Side-chain substitutions in a nanobody against a Bradyrhizobium DUF6634 family protein

The site on this target, a DUF6634 family protein from Bradyrhizobium, poses a problem of shape and polarity. Its strands present threonine, proline and hydrocarbon side chains, while a helical stretch mixes nonpolar residues with charged ones. A binder has to cover this uneven surface without stripping water from polar groups it cannot pair. All structures and outcomes here are computed, and none has been confirmed by experiment.

Target sequence: MLTRFFRFLDPTLISPDLAPRLRRLADDCEQLKAHGIVTPQMLRNAPLLEAWTPALTPEGLHLVGRAFGHPVHGDRTVMTSQLWWADPEGQWMRSLSRFYRLGSPINVDDLRGPGATVH

Starting nanobody (VHH): QVQLVESGGGLVQAGASLRLSCAASGSIEGIYVVVSGWYRQAPGKQRELVAAIVAFTGTTNYADSVKGRFTISRDRAKNMVYLQMNSLKPEDTAVYYCNFLYVDKGRVGASWGQGTQVTVSS

The two are predicted to dock like this:
């Protein structure tokens, strides 16, 4: 069955915060359709993701990068939930869980910078 | 979880070529590689990036000092990363380390190899 190959499909693993995350995503969808842009107010509390790069898993497309101001993880290297929307100008993206402000994508300086050790 | 082993180093004369290999082993089920890279460290110096490759896009980055001479490549099926080093110079003398940035069950992890020595004589 599918859940043997893709454990994330197992309904017994639905987290308690999934439904409220989906409702917030739907609200943001309506705002984007109505206004065509993401306002600065919508991004005010969004964590900043630096040195980011895309990562593909069976769940979908994600970003991996250094997060600053993240409500759950604080300041560290994280993988986002699956992406839903991205700013055509590259300043933000929306995962299932929240907006992120985007800094620079991964580059040589980010790989050589202090605190590059990850565990 | 992920163990990396470098190979292919050695002593060569200036102008020669070497190919470094980095093999991932151990429990790799459910591991998704995000970035692979080669770093080097000369005695008394800080470790520096040599080359990196983003797994999803195939995008490569090189240090200016090796651009045009070194090529990073990846074999996804075997979880191998290679560094082809051409036109070697004495300045390339260092211990070379590979690094994998990966995702394991939603968590970001990183692994380093133990290093392989490259010595380039003039």
């Amino acid at each position: 069955m599918l859940t043997r190959f893709f454990r994330f499909l197992d309904p017994t693993l639905i987290s308690p915060d999934l439904a409220p995350r989906l409702r917030r995503l739907a609200d943001d969808c309506e705002q984007l359709k109505a206004h065509g842009i993401v306002t600065p107010q919508m991004l005010r509390n969004a964590p900043l993701l630096e040195a980011w790069t895309p990562a593909l898993t069976p769940e979908g497309l994600h970003l991996v990068g250094r997060a600053f101001g993240h409500p759950v993880h604080g300041d560290r290297t994280v993988m986002t939930s699956q992406l839903w929307w991205a700013d055509p100008e590259g300043q933000w993206m929306r995962s299932l869980s929240r907006f992120y402000r985007l800094g620079s994508p991964i580059n040589v300086d980010d790989l050589r910078g202090p605190g590059a050790t990850v565990h | 979880q992920v163990q990396l082993v470098e190979s292919g180093g050695g002593l060569v004369q200036a102008g020669a070529s070497l190919r470094l290999s980095c093999a991932a082993s151990g429990s790799i089920e459910g591991i998704y590689v995000v970035v692979s890279g080669w770093y080097r460290q000369a005695p008394g110096k800080q470790r520096e990036l040599v080359a990196a490759i983003v797994a999803f896009t195939g995008t490569t980055n090189y240090a200016d000092s090796v651009k045009g001479r070194f090529t990073i490549s990846r074999d996804r099926a075997k979880n191998m990363v290679y560094l082809q080093m051409n036109s070697l110079k004495p300045e390339d003398t260092a211990v070379y380390y590979c690094n994998f940035l990966y995702v394991d069950k939603g968590r970001v992890g990183a692994s380093w190899g133990q290093g392989t020595q490259v010595t380039v004589s003039s």

Numbering is sequential along each chain, not by an antibody scheme. At the start, the binder's Y32, V34, F56, V103 and V108 lie against the target's strands, while its Y39, L49 and N61 meet the helical stretch. Every substitution is in the binder and is made on the baseline, the best design so far.

Step 1. With K105S in place, predicted binding stays about level. Neither lysine nor serine at this CDR3 position makes a lasting contact with the target, so removing the positive charge appears to matter little. The starting design remains the baseline.

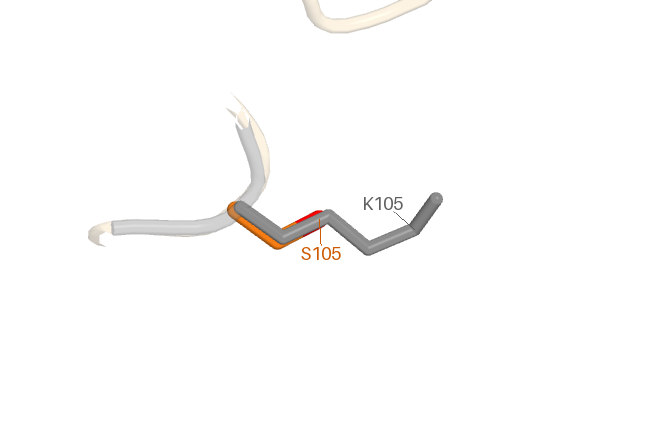
K105S, with no target residue near enough to draw; close-ups show the old side chain in gray, the new in orange and target residues in blue. In every panel, a dashed line is a polar contact in that particular model; the description keeps to bonds found in a majority of the models.

Step 2. The E29S variant's predicted binding roughly parallels the baseline. This CDR1 position stays clear of the target both before and after, so the glutamate presumably has no partner to lose. E29 is retained.

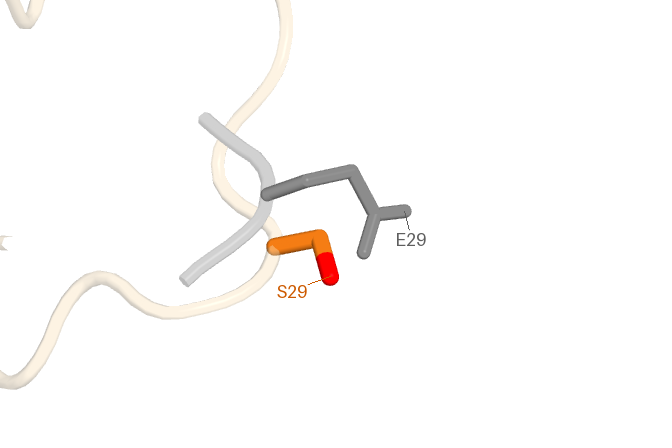
E29S, with no target residue close enough to be drawn.

Step 3. The variant combining F56H, V103D and G109Y is predicted to bind far less strongly, and is dropped. In the baseline, F56 in CDR2 rests on target P54, L56 and L61, while in CDR3, V103 meets target M79 and G109 grazes target V118. The variant has no reliable placement. Making two nonpolar contacts polar could be costly, but the added tyrosine could also be responsible.

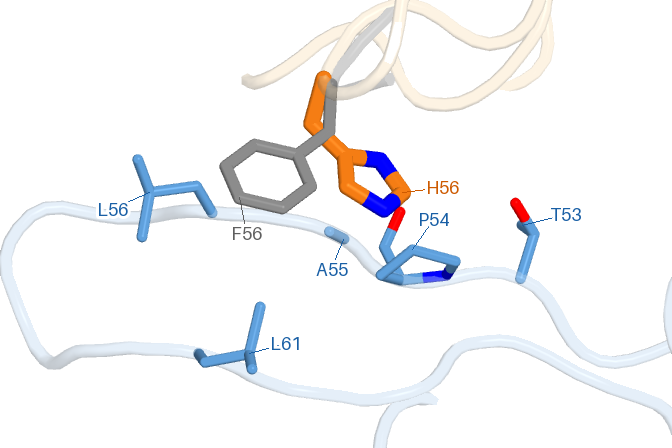
F56H, overlaid on the earlier design's pose, with target T53, P54, A55, L56 and L61.

Step 4. The binder with I31V and V34M, both in CDR1, is a stronger predicted hit and becomes the baseline. Position 31 has no persistent contact in either form. M34 keeps the valine's contacts with target A55 and V64 and adds T53, plausibly because its longer, flexible chain reaches farther across the strands. The pose shifts: binder Y32 moves from target T57 and P58 to A55 and L56, binder V54 gains target I106, and binder Y39 leaves target L111. Methionine is the more obvious candidate for the gain, but it is not tested alone.

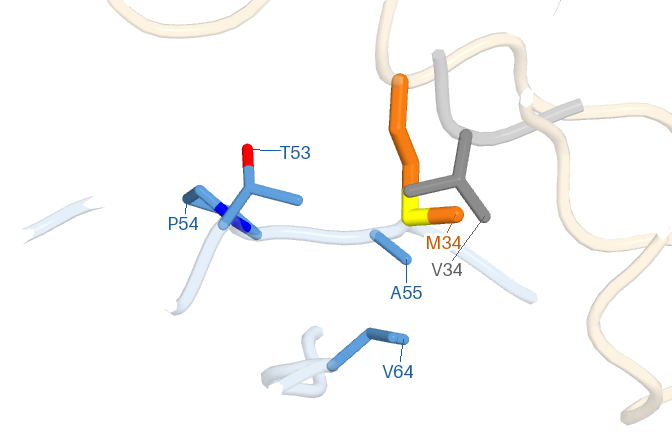
V34M beside target T53, P54, A55 and V64.

Step 5. Were the binder to take on A52M and V54D, the predicted result would be a large loss of binding. These CDR2 residues touch target V108 and I106, respectively, and no dependable pose emerges once they change. Methionine may crowd a spot that alanine fits, and aspartate would pay to shed water beside an isoleucine. Neither is kept.

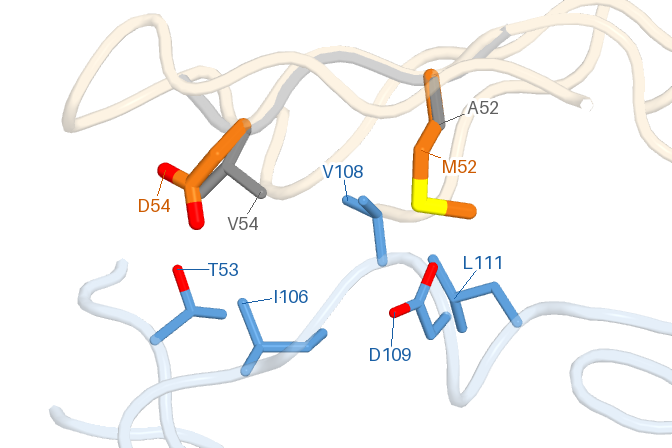
V54D and A52M, overlaid on the earlier design's pose, with target T53, I106, V108, D109 and L111.

Step 6. Judged against the baseline, the V35W variant's predicted hold on the target is far looser. V35 in CDR1 lies against target L111, whereas with tryptophan the binder finds no well-defined position. Both side chains are hydrophobic, so the likely difficulty is fitting a rigid double ring into a valine's space. V35 stays.

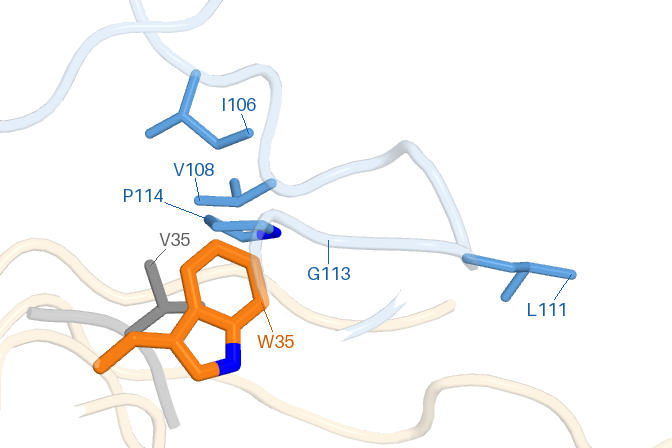
V35W with target I106, V108, L111, G113 and P114.

Step 7. With A52F and V103I in place, predicted binding falls. F52 extends the alanine's contact with target V108 to I106, N107 and L111, and I103 trades target A55 for V64 while keeping M79. Although binder V35 and L49 gain contacts, binder V54 loses target I106, and binder N61 loses both target V108 and a hydrogen bond to target D109. The ring may make its contacts at its neighbors' expense, though the two substitutions are not separated. The baseline stands.

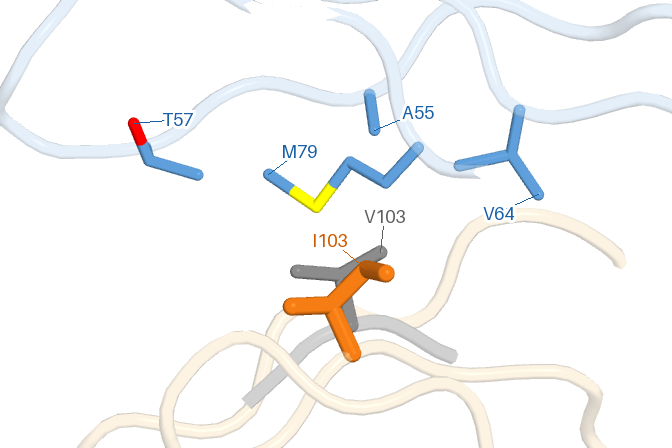
V103I with target A55, T57, V64 and M79.

Step 8. The F56V variant's predicted binding far outperforms the baseline. Since the shift in step 4, the phenylalanine has rested only on target P54. The smaller valine reaches P54, A55, L56 and L61, which suggests that a compact branched group lets CDR2 settle closer to the strand. The pose moves again, returning binder Y32 from target A55 to T57 and P58 and bringing binder V35 onto target T53. Binder V54 gives up target I106, and the hydrogen bond from binder N61 to target D109 goes too, so neither seems essential. F56V joins the baseline.

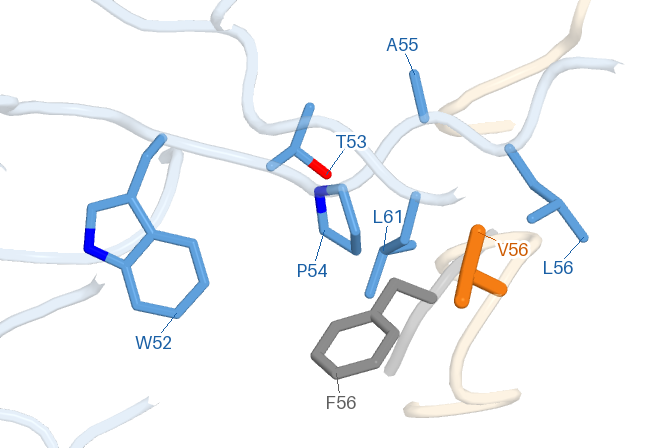
F56V with target W52, T53, P54, A55, L56 and L61.

Step 9. The V56W variant is expected to bind less strongly. Tryptophan keeps target P54, adds target W52 and forms a hydrogen bond to target T53, but lets go of A55, L56 and L61. The pose shifts, pulling binder Y32 off target T57 and P58 and binder V35 off T53. Much of step 8 is thus reversed, and the new hydrogen bond apparently cannot make up for a poorer fit. V56 is retained.

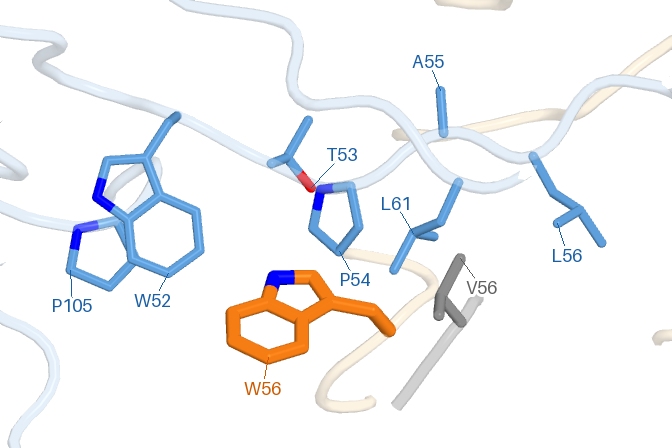
V56W with target W52, T53, P54, A55, L56, L61 and P105.

Step 10. The binder with A52M and G106W is a weaker predicted hit and is set aside. In CDR3, W106 lies against target H62 and M79, where glycine only brushed M79. M52, however, exchanges the alanine's contact with target V108 for glancing ones with I106 and L111. Binder Y39 loses its hydrogen bond to the backbone of target V108, binder N61 leaves that same residue, and binder V56 leaves target L61. As in step 7, bulk at position 52 may disturb the fit against the helix, although the tryptophan could contribute.

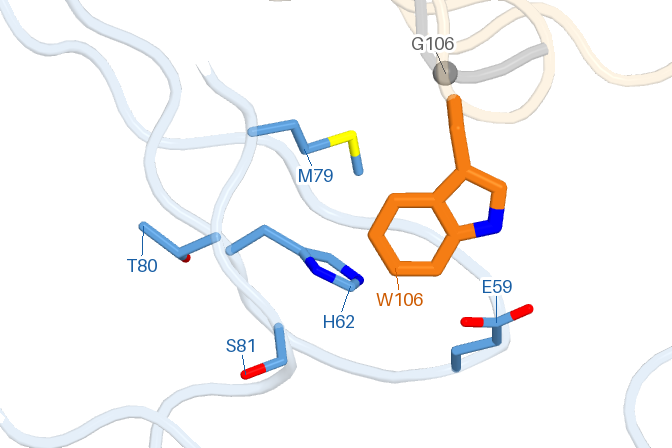
G106W with target E59, H62, M79, T80 and S81.

Step 11. Were the binder to take on Y32I and V108M, a large loss of binding would be expected. In the baseline, Y32 covers target T57 and P58, and the binder's own V108, in CDR3, lightly touches target V64 and T77. The variant cannot be placed with confidence and is dropped. Aromatic rings sit well against proline, so losing that face is a plausible cause, but the methionine cannot be excluded.

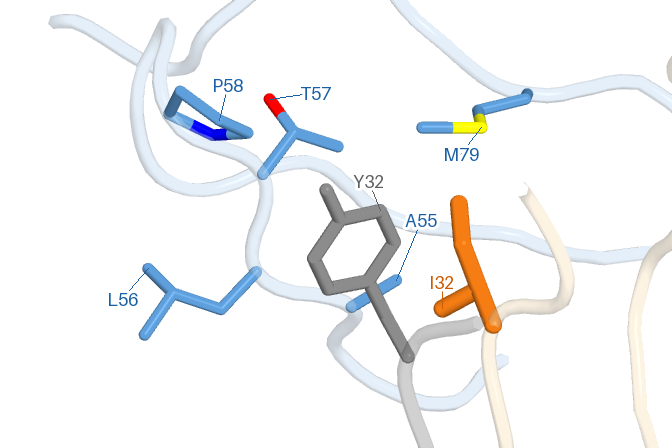
Y32I with target A55, L56, T57, P58 and M79.

Step 12. Judged against the baseline, the variant with M34V and G106R has a looser predicted hold. Shortening residue 34 leaves it on target A55 alone, without T53 or V64. R106 gains a fuller contact with target M79, but binder V35 loses target T53 and binder V56 loses target L61. This agrees with step 4 in suggesting that methionine's reach helps, though again a second substitution clouds the comparison. The baseline is unchanged.

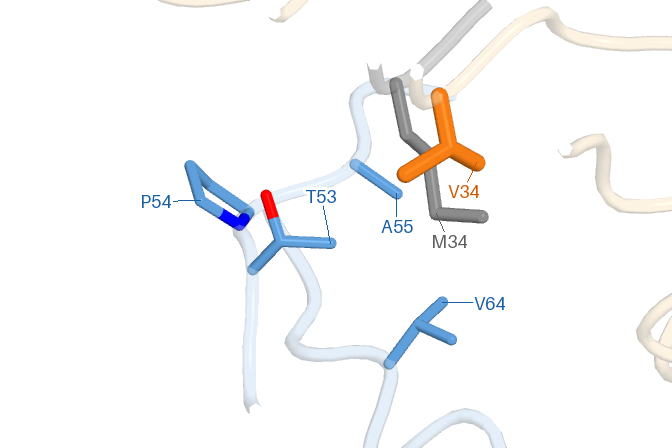
M34V with target T53, P54, A55 and V64.

Step 13. With V103I and G106E in place, predicted binding falls steeply. I103 adds target V64 to its contact with M79, and E106, like glycine, only skims M79. Binder V56 loses target L61, and framework W112 loses target R112. These modest changes do not readily explain so large a drop. An unpaired charge or the loss of glycine's backbone freedom might contribute, yet V103I also featured in the decline at step 7. Neither is kept.

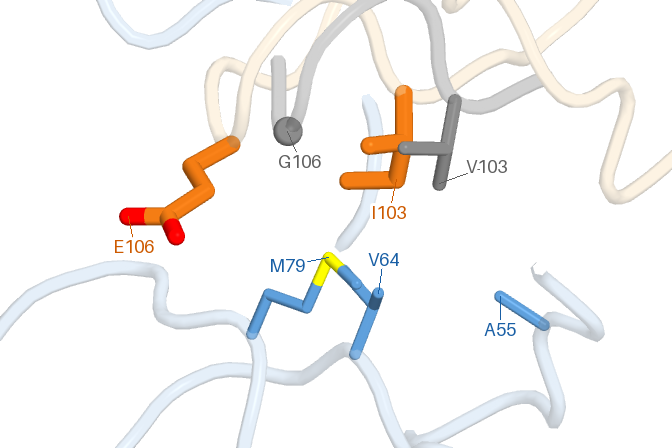
V103I and G106E with target A55, V64 and M79.

Step 14. The Y32D variant's predicted binding falls far short of the baseline. The tyrosine lies over target T57 and P58, and with aspartate no credible pose remains. This single substitution isolates the position. A short, charged side chain probably cannot replace the ring's broad surface, a reading consistent with step 11. Y32 stays.

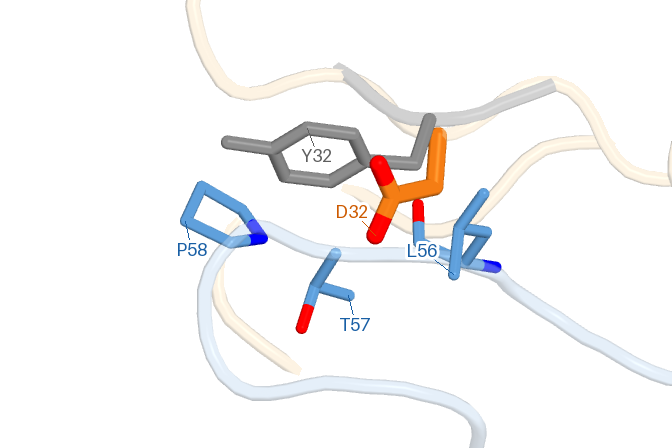
Y32D, overlaid on the earlier design's pose, with target L56, T57 and P58.

Step 15. The variant with V35I, V54Y and A110Q is predicted to bind more strongly, and becomes the baseline. I35 keeps target T53 and adds I106 and V108, bridging strand and helix. Y54 moves from the valine's partner, target P54, to target V108. In CDR3, Q110 grazes target L111 where alanine made no lasting contact, and framework L49 gains target D109. One extra carbon at position 35 seems to fit where tryptophan did not, and tyrosine offers a nonpolar face that aspartate lacked at 54. No single substitution can be credited.

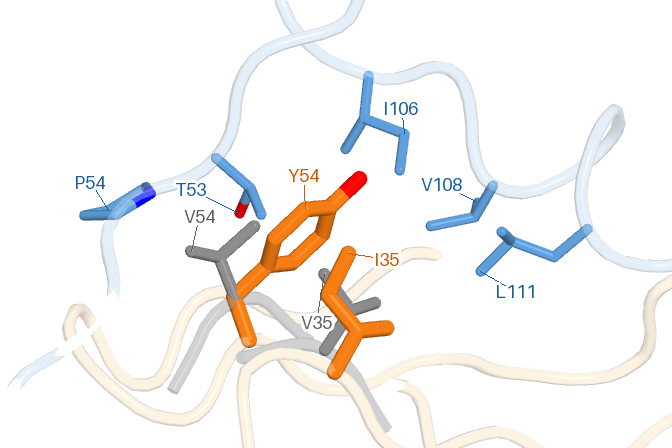
V35I and V54Y with target T53, P54, I106, V108 and L111.

The step 15 design is the best overall, carrying I31V, V34M, V35I, V54Y, F56V and A110Q. Its predicted binding is far better than the starting design's, and its interface is modelled with confidence.

Final sequence: QVQLVESGGGLVQAGASLRLSCAASGSIEGVYVMISGWYRQAPGKQRELVAAIYAVTGTTNYADSVKGRFTISRDRAKNMVYLQMNSLKPEDTAVYYCNFLYVDKGRVGQSWGQGTQVTVSS

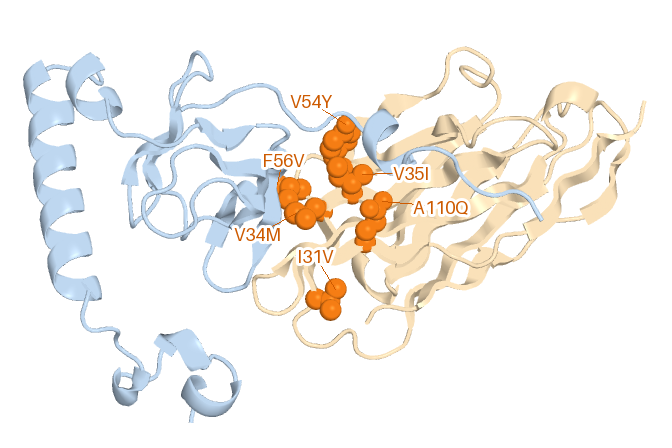
The final complex, with the target in pale blue, the binder in pale orange and side chains that differ from the start as orange spheres.

For this target, the predictions favor closely fitted, largely nonpolar packing on both parts of the site. Along the strands, they favor the binder's aromatic Y32 over target T57 and P58, a long, flexible M34 across T53, P54, A55 and V64, and a compact V56 against P54 and A55. Positions 32 and 56 have the clearest support, since each is tested alone. The binder's V103 and V108 cover target M79, V64 and T77.

On the helical side, target V108 is the hub, surrounded by the binder's I35, small A52, Y54, L49 and N61, with binder Y39 hydrogen-bonded to its backbone. Framework Y39 and W112 cover target L111 and R112, and binder R47 adds a backbone hydrogen bond to R112.

The predictions disfavor a large ring at binder position 56, tryptophan at 35 and aspartate at 32. Less certainly, because these come only in combinations, they disfavor bulk at 52, aspartate at 54, and replacing V103 or G106. Removing the charge at 29 or 105 makes little difference, and extra contacts by one large side chain are no guarantee of a predicted gain when its neighbors lose theirs.